Biochemist: The site is a mostly helical surface where small alanines and a leucine lie among acidic and basic side chains, so a binder must cover nonpolar patches while accommodating both charges. What are the molecules?

Structural biologist: The target is a putative transcriptional regulator from Rhodospirillales, possibly just one domain, and the binder is a nanobody. All structures and effects here come from comparing computed models, not from measurement.

Biochemist: Here are the sequences, each numbered consecutively from its first residue.

Target: MLETFETVAKAVADPTRIRILKVLEGGELCVCQITAVLDLAPATVSKHLAALKVAGLLQQRRDGKWIYYRLAERDLNPYARAFLALVATALDDDQTIAVDAEALARVSAADLAVLCERARATFVPEEKP

Starting nanobody: EVQLVESGGGLVQPGGSLRLSCAASGGTFSSKVMGWFRQAPGKEREFVAAIVTHRGIAAYADSVKGRFTISADNSKNTAYLQMNSLKPEDTAVYYCAKLAGPPTYDWGQGTLVTVSS

Predicted complex (target, then binder):
Amino acid sequence: MLETFETVAKAVADPTRIRILKVLEGGELCVCQITAVLDLAPATVSKHLAALKVAGLLQQRRDGKWIYYRLAERDLNPYARAFLALVATALDDDQTIAVDAEALARVSAADLAVLCERARATFVPEEKP
Amino acid sequence: EVQLVESGGGLVQPGGSLRLSCAASGGTFSSKVMGWFRQAPGKEREFVAAIVTHRGIAAYADSVKGRFTISADNSKNTAYLQMNSLKPEDTAVYYCAKLAGPPTYDWGQGTLVTVSS
């Protein structure tokens, strides 16, 4: 439908949301991990994740206190399916995507509980006496 | 239930080379991030290298950058760590892990690397 097409098009017309899609190709991640890879404020990342989920590009699950996101695999509308197929083969040489993949490697190595607490602490300015 | 088996450790002289392997078997292999960590006697486990296997993009600890290379063979579910120009301070038990996905990571049992005259 035209409205569904517009929703998908608007959701993907943002470089940060494209970065999120490429990062999630590496597997399911929690919000803290995605935030750490992108180096953005948690509220900003949550807004982007919500937009992608509404467009049918992401799926969410809860496991205890952790909320995980993954690329959508079920009940894809045809426009979301086509775009995810395009993303799978696109931007292989893009430098921003490569930097994000390197960050994903490092973030994936961090303890999830420590990462989430450290991410909050990271926003505290480093001050000299 | 994923099992990770490291191999390739041993005794080597300073300046030498070793290649570590980490074979994954069993369970669902959903994560596309694999990594190596090491733990020297009396020290905490530290990050060495990780690779996003579907993109072939790696990250390294500063202490090993330029000397170590991580790679993956997705057809064999195996990650490799090529270690060149080895130094005594590289002496440690090396662990591989599947990173990302569930809150707990899967770890191997470790393989000892000793760099000594």

How would you describe the impact of S31->N + R55->K on binding?

Structural biologist: Negative, the predictions say. In the binder's CDR1, N31 loses serine's faint contact with target G26. In CDR2, K55 keeps arginine's salt bridge to target D92 and stays near the like-charged K22, but gives up a hydrogen bond to the D92 backbone. It may retain the repulsion with less compensation.

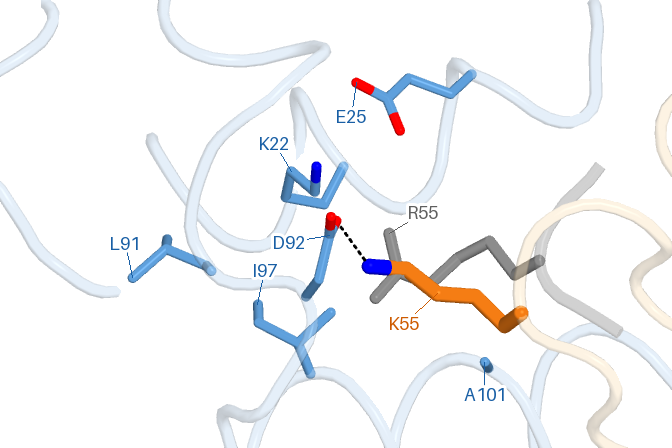
R55->K near target K22 and D92, with the old side chain gray, the new one orange and target residues blue. In every panel, a dashed line is a polar contact in that particular model; a bond that most other predictions lack is treated as absent in the text.

Biochemist: What is your verdict on V33->P: help, hindrance or neither?

Structural biologist: A major predicted hindrance. V33 in CDR1 rests against target L104 and S108, and with proline no reliable binding arrangement emerges. Proline lacks an amide hydrogen and restricts the backbone, so it may distort this stretch.

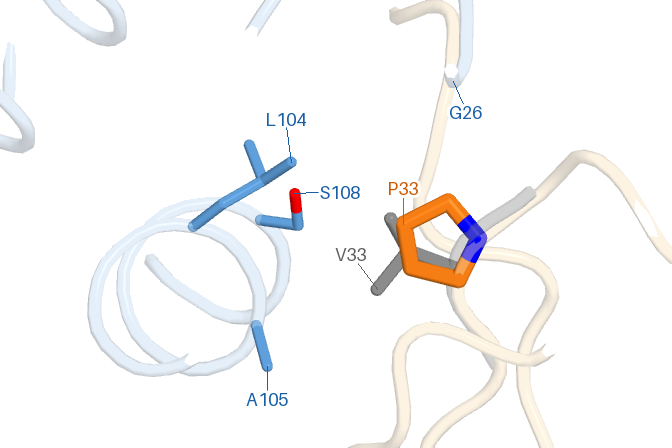
V33->P beside target L104 and S108.

Biochemist: Would A50->I + L99->T count as affinity maturation?

Structural biologist: No, predicted affinity erodes sharply, and the binder's placement becomes uncertain. Its A50 in CDR2 originally meets target A105, while L99 in CDR3 covers S108 and A109. Isoleucine could crowd the first spot, or threonine underfill the second.

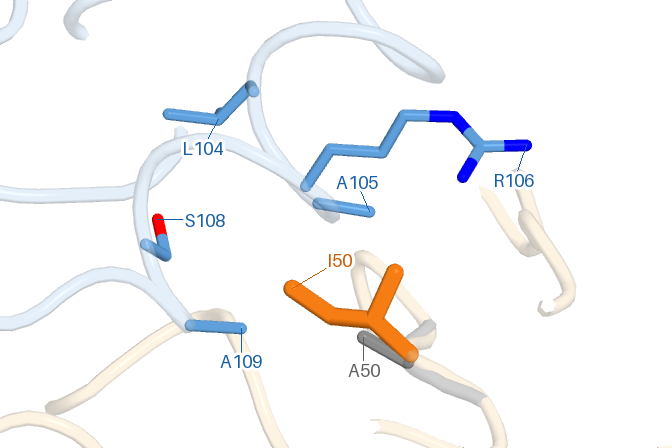
A50->I near target A105, with the variant laid onto the earlier pose.

Biochemist: Judge V52->I + R55->Y: does binding drop?

Structural biologist: Yes, steeply in the model, which finds no convincing complex. Binder V52 normally sits against target L104 and A105, where extra bulk may not fit, and tyrosine cannot reproduce R55's salt bridge to D92. Either swap could be responsible.

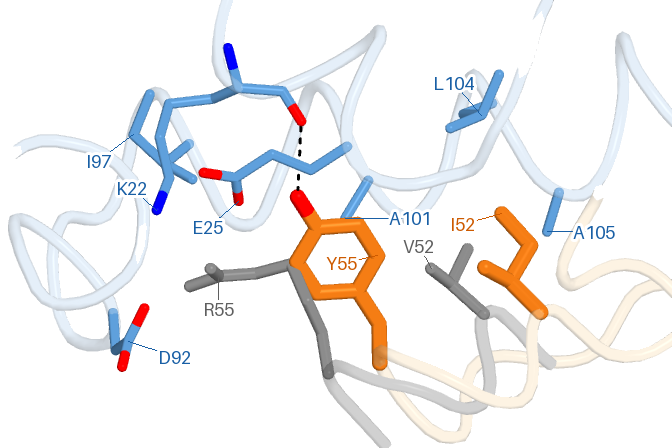
V52->I + R55->Y near target D92, L104 and A105.

Biochemist: Does V52->I + Y105->M make a better binder?

Structural biologist: No, a worse one by prediction. I52 leaves target L104 and A105 and only grazes A101. In CDR3, M105 leans on target S108 and A109, replacing tyrosine's hydrogen bonds to the S108 and A110 backbone. The binder shifts, making some new contacts but losing others through V33, F47 and I57, which suggests a poorer fit.

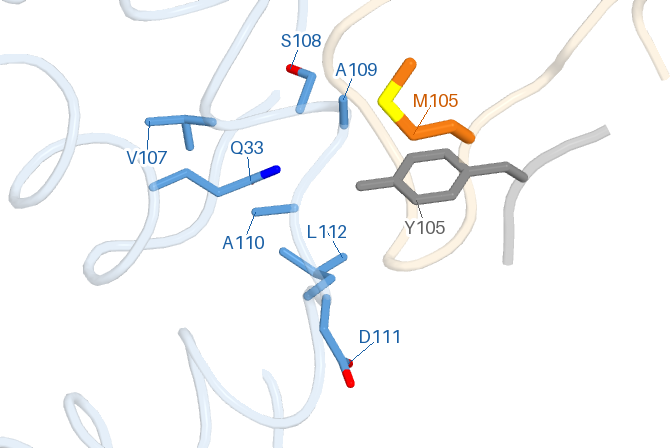
Y105->M beside target S108, A109 and A110.

Biochemist: What impact does I51->L + H54->Q + A59->L have?

Structural biologist: Strongly negative, as modelled, with no trustworthy docking. Before these CDR2 swaps, I51 brushes target A105, H54 lies against E25, and A59 against E102 and R106. Leucine may be too large at 59, but that swap is not isolated.

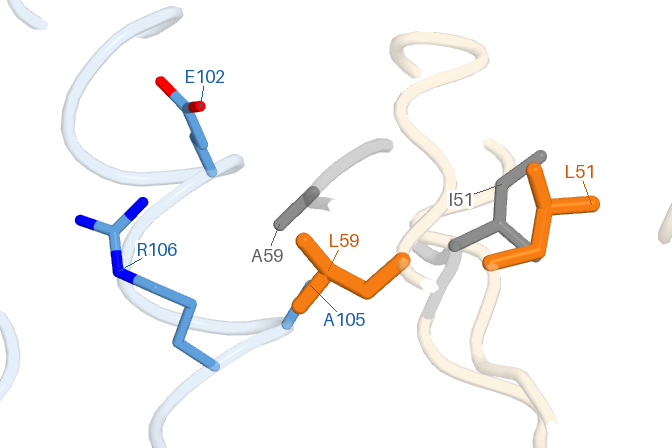
I51->L + A59->L near target E102, A105 and R106.

Biochemist: Is V33->L + I51->T + L99->D a help or a hindrance?

Structural biologist: A severe hindrance, computationally, leaving the binding arrangement unresolved. Binder I51 has little contact to lose, but V33 and L99 together cover target L104, S108 and A109. Burying aspartate on that uncharged patch would plausibly be costly.

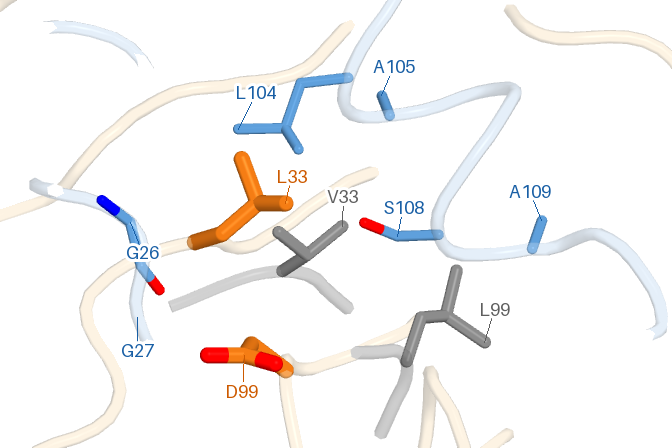
V33->L + L99->D near target L104, S108 and A109.

Biochemist: Would R55->L mature affinity?

Structural biologist: Yes, predicted affinity rises, making this the best design so far. Leucine simply rests against target D92, giving up the salt bridge and backbone hydrogen bond but also removing the positive charge near K22. I infer that those polar bonds do not repay the repulsion and the cost of shedding water.

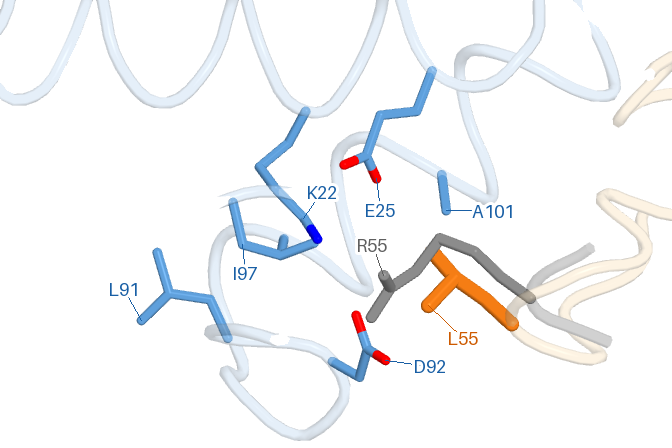
R55->L near target K22 and D92.

Biochemist: With L55 carried forward, does binding drop with L99->K + G101->R?

Structural biologist: Yes, it is predicted to plunge, and the model cannot place the binder reliably. Lysine puts charge where L99 covers target S108 and A109. Binder G101 makes a backbone-to-backbone hydrogen bond with target E28, which a bulky arginine could disturb.

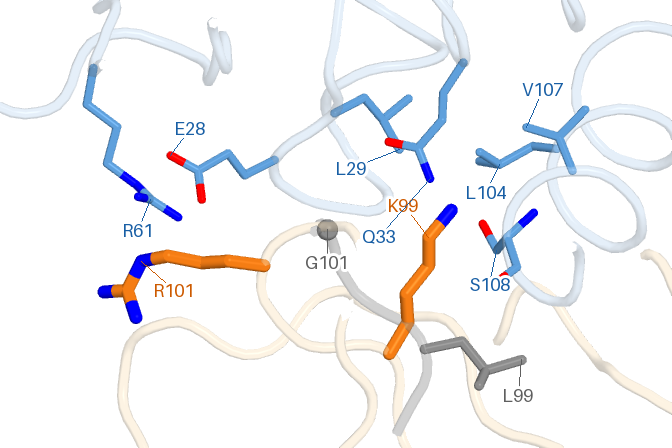
L99->K + G101->R near target E28 and S108, with the variant laid onto the earlier pose.

Biochemist: Does S31->R improve the binder?

Structural biologist: No, it is predicted to be worse. Serine has no stable contact here, whereas arginine forms a salt bridge with target E25 and a hydrogen bond to the A88 backbone, close to positive K22. Binder P102 gains contact with L112, but K32 loses its backbone bond to G26, and V52 leaves L104 and A105. The new bonds seem to cost established packing.

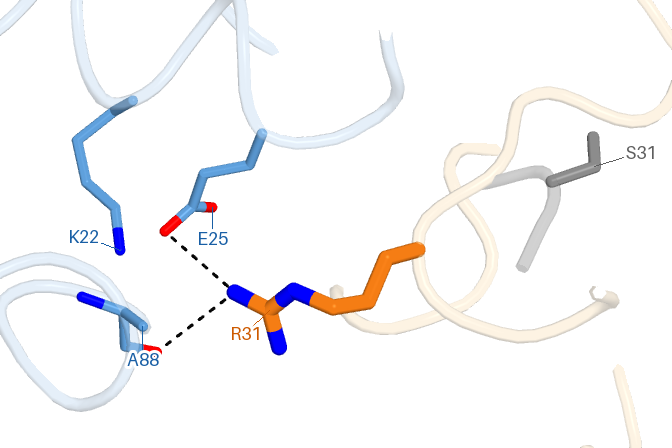
S31->R near target K22, E25 and A88, with the old binder laid onto the new pose.

Biochemist: How would you describe the effect of L55->R + A59->D?

Structural biologist: Very negative in the prediction, with no dependable complex. Reverting L55, which rests on target D92, probably restores the repulsion with K22. Binder A59 touches target R106, which might seem to invite aspartate, but acidic E102 is also nearby.

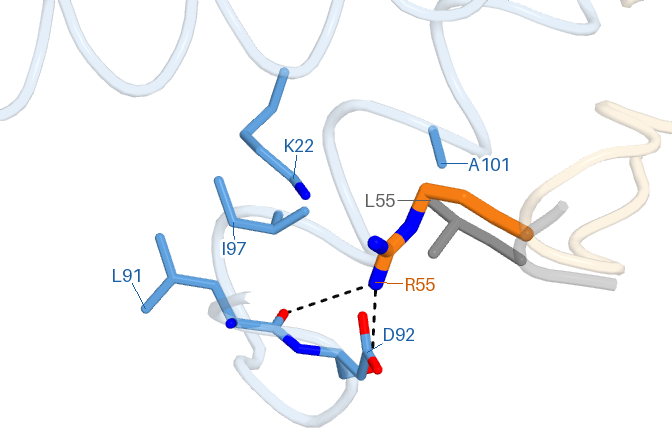
L55->R near target K22 and D92.

Biochemist: And your verdict on L55->R + I57->K + P102->S?

Structural biologist: A hindrance, according to the model. Where leucine only touches target D92, R55 forms salt bridges to E25 and D92, yet again approaches K22. K57 keeps isoleucine's contacts with A98, A101 and E102 without gaining a salt bridge, and binder position 102 remains marginal. Undoing the leucine may explain much of the loss.

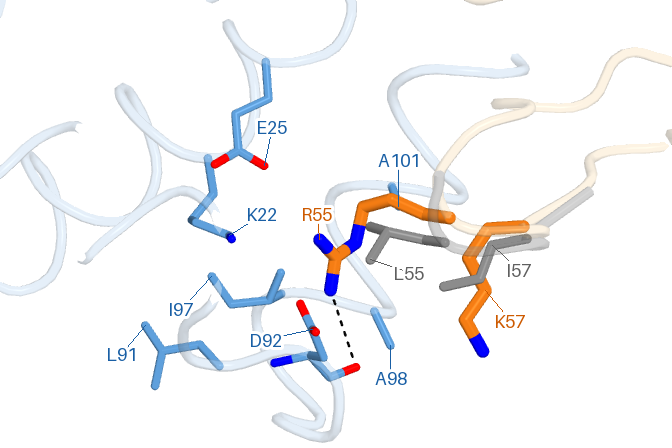
L55->R + I57->K near target K22, E25, D92 and A98.

Biochemist: Is A100->D + P103->R affinity-maturing?

Structural biologist: Yes, computed affinity improves, and this becomes the best design so far. In CDR3, position 100 trades a faint contact with target E28 for one with G26, while R103 exchanges proline's packing on L112 for a salt bridge to E127. The binder shifts: H54 gains a hydrogen bond to E25, K32 and Y105 lose theirs to G26 and S108, and V33 leaves L104. The salt bridge may help, but credit belongs to the pair.

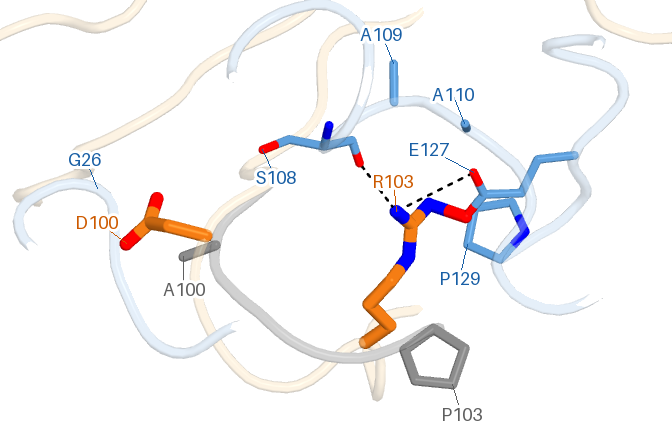
A100->D + P103->R near target G26 and E127, with the old binder laid onto the new pose.

Biochemist: Keeping those, judge F29->S + H54->Y + Y105->R: does binding fall?

Structural biologist: No, it is expected to climb, giving a new best design so far. Binder positions 29 and 105 have no persistent target contact before or after. Y54 replaces histidine's hydrogen bond to E25 with one to the G26 backbone and lies across both residues. Its broader ring is a plausible, though unisolated, contributor.

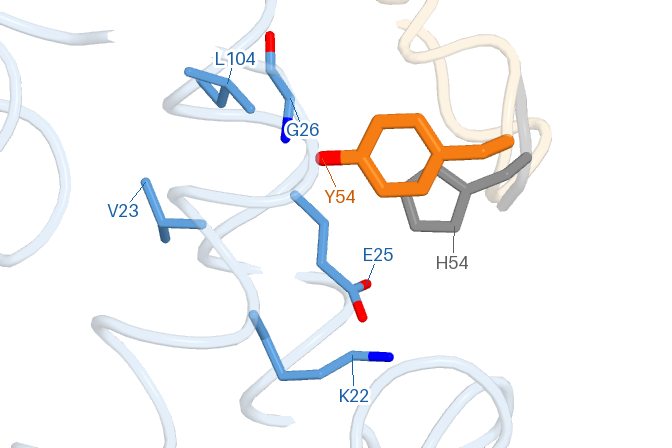
H54->Y beside target E25 and G26.

Biochemist: From there, does Y54->R + I57->L + G101->N make a better binder?

Structural biologist: No, a much worse one in the model. R54 abandons target G26 for salt bridges with E25 and D92 and a bond to the A88 backbone, bringing positive charge near K22. L57 keeps A98 and A101 but loses E102, and binder position 101 makes no steady contact either way. Despite gains elsewhere, framework Y60 also loses its backbone hydrogen bond to target R106.

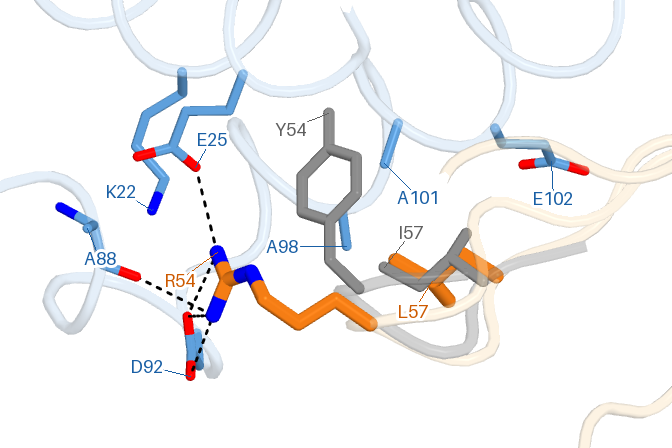
Y54->R + I57->L near target K22, E25, D92 and E102.

Biochemist: Which design is best overall?

Structural biologist: The one carrying F29->S + H54->Y + R55->L + A100->D + P103->R + Y105->R. It is predicted to bind far better than the start, with a confidently modelled interface.

Final nanobody: EVQLVESGGGLVQPGGSLRLSCAASGGTSSSKVMGWFRQAPGKEREFVAAIVTYLGIAAYADSVKGRFTISADNSKNTAYLQMNSLKPEDTAVYYCAKLDGPRTRDWGQGTLVTVSS

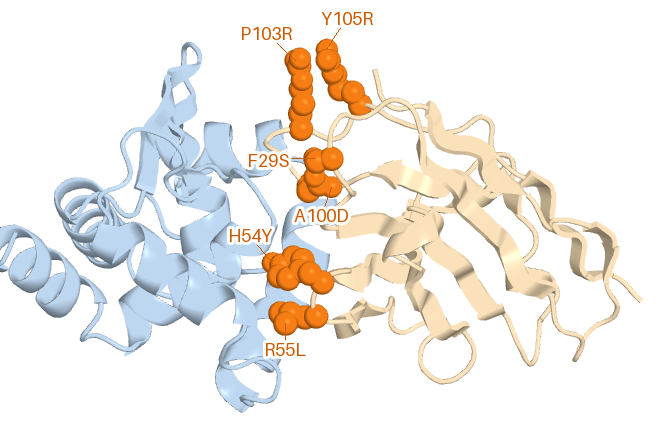
The final complex, with the target pale blue, the binder pale orange and side chains that differ from the start as orange spheres.

Biochemist: So what does this target want from a binder?

Structural biologist: The predictions favor a snug nonpolar face against the helix running from target A98 to A109. Binder V33, A50, V52, I57, A59 and L99 supply it, while framework F37 and F47 cover A109 and the Y60 backbone bonds to R106. At the edge, they favor uncharged side chains: leucine at 55 against D92 and, less certainly, tyrosine at 54 over E25 and G26. D100 and R103 help as a pair, though the E127 salt bridge is not among the final interface's contacts.

They disfavor proline at 33 and, judging from combined swaps, extra bulk at 50, 52 or 59 and polar or charged residues at 99. They also argue against positive charge at 31, 54 or 55, where a salt bridge to target E25 or D92 comes with K22 as a neighbour.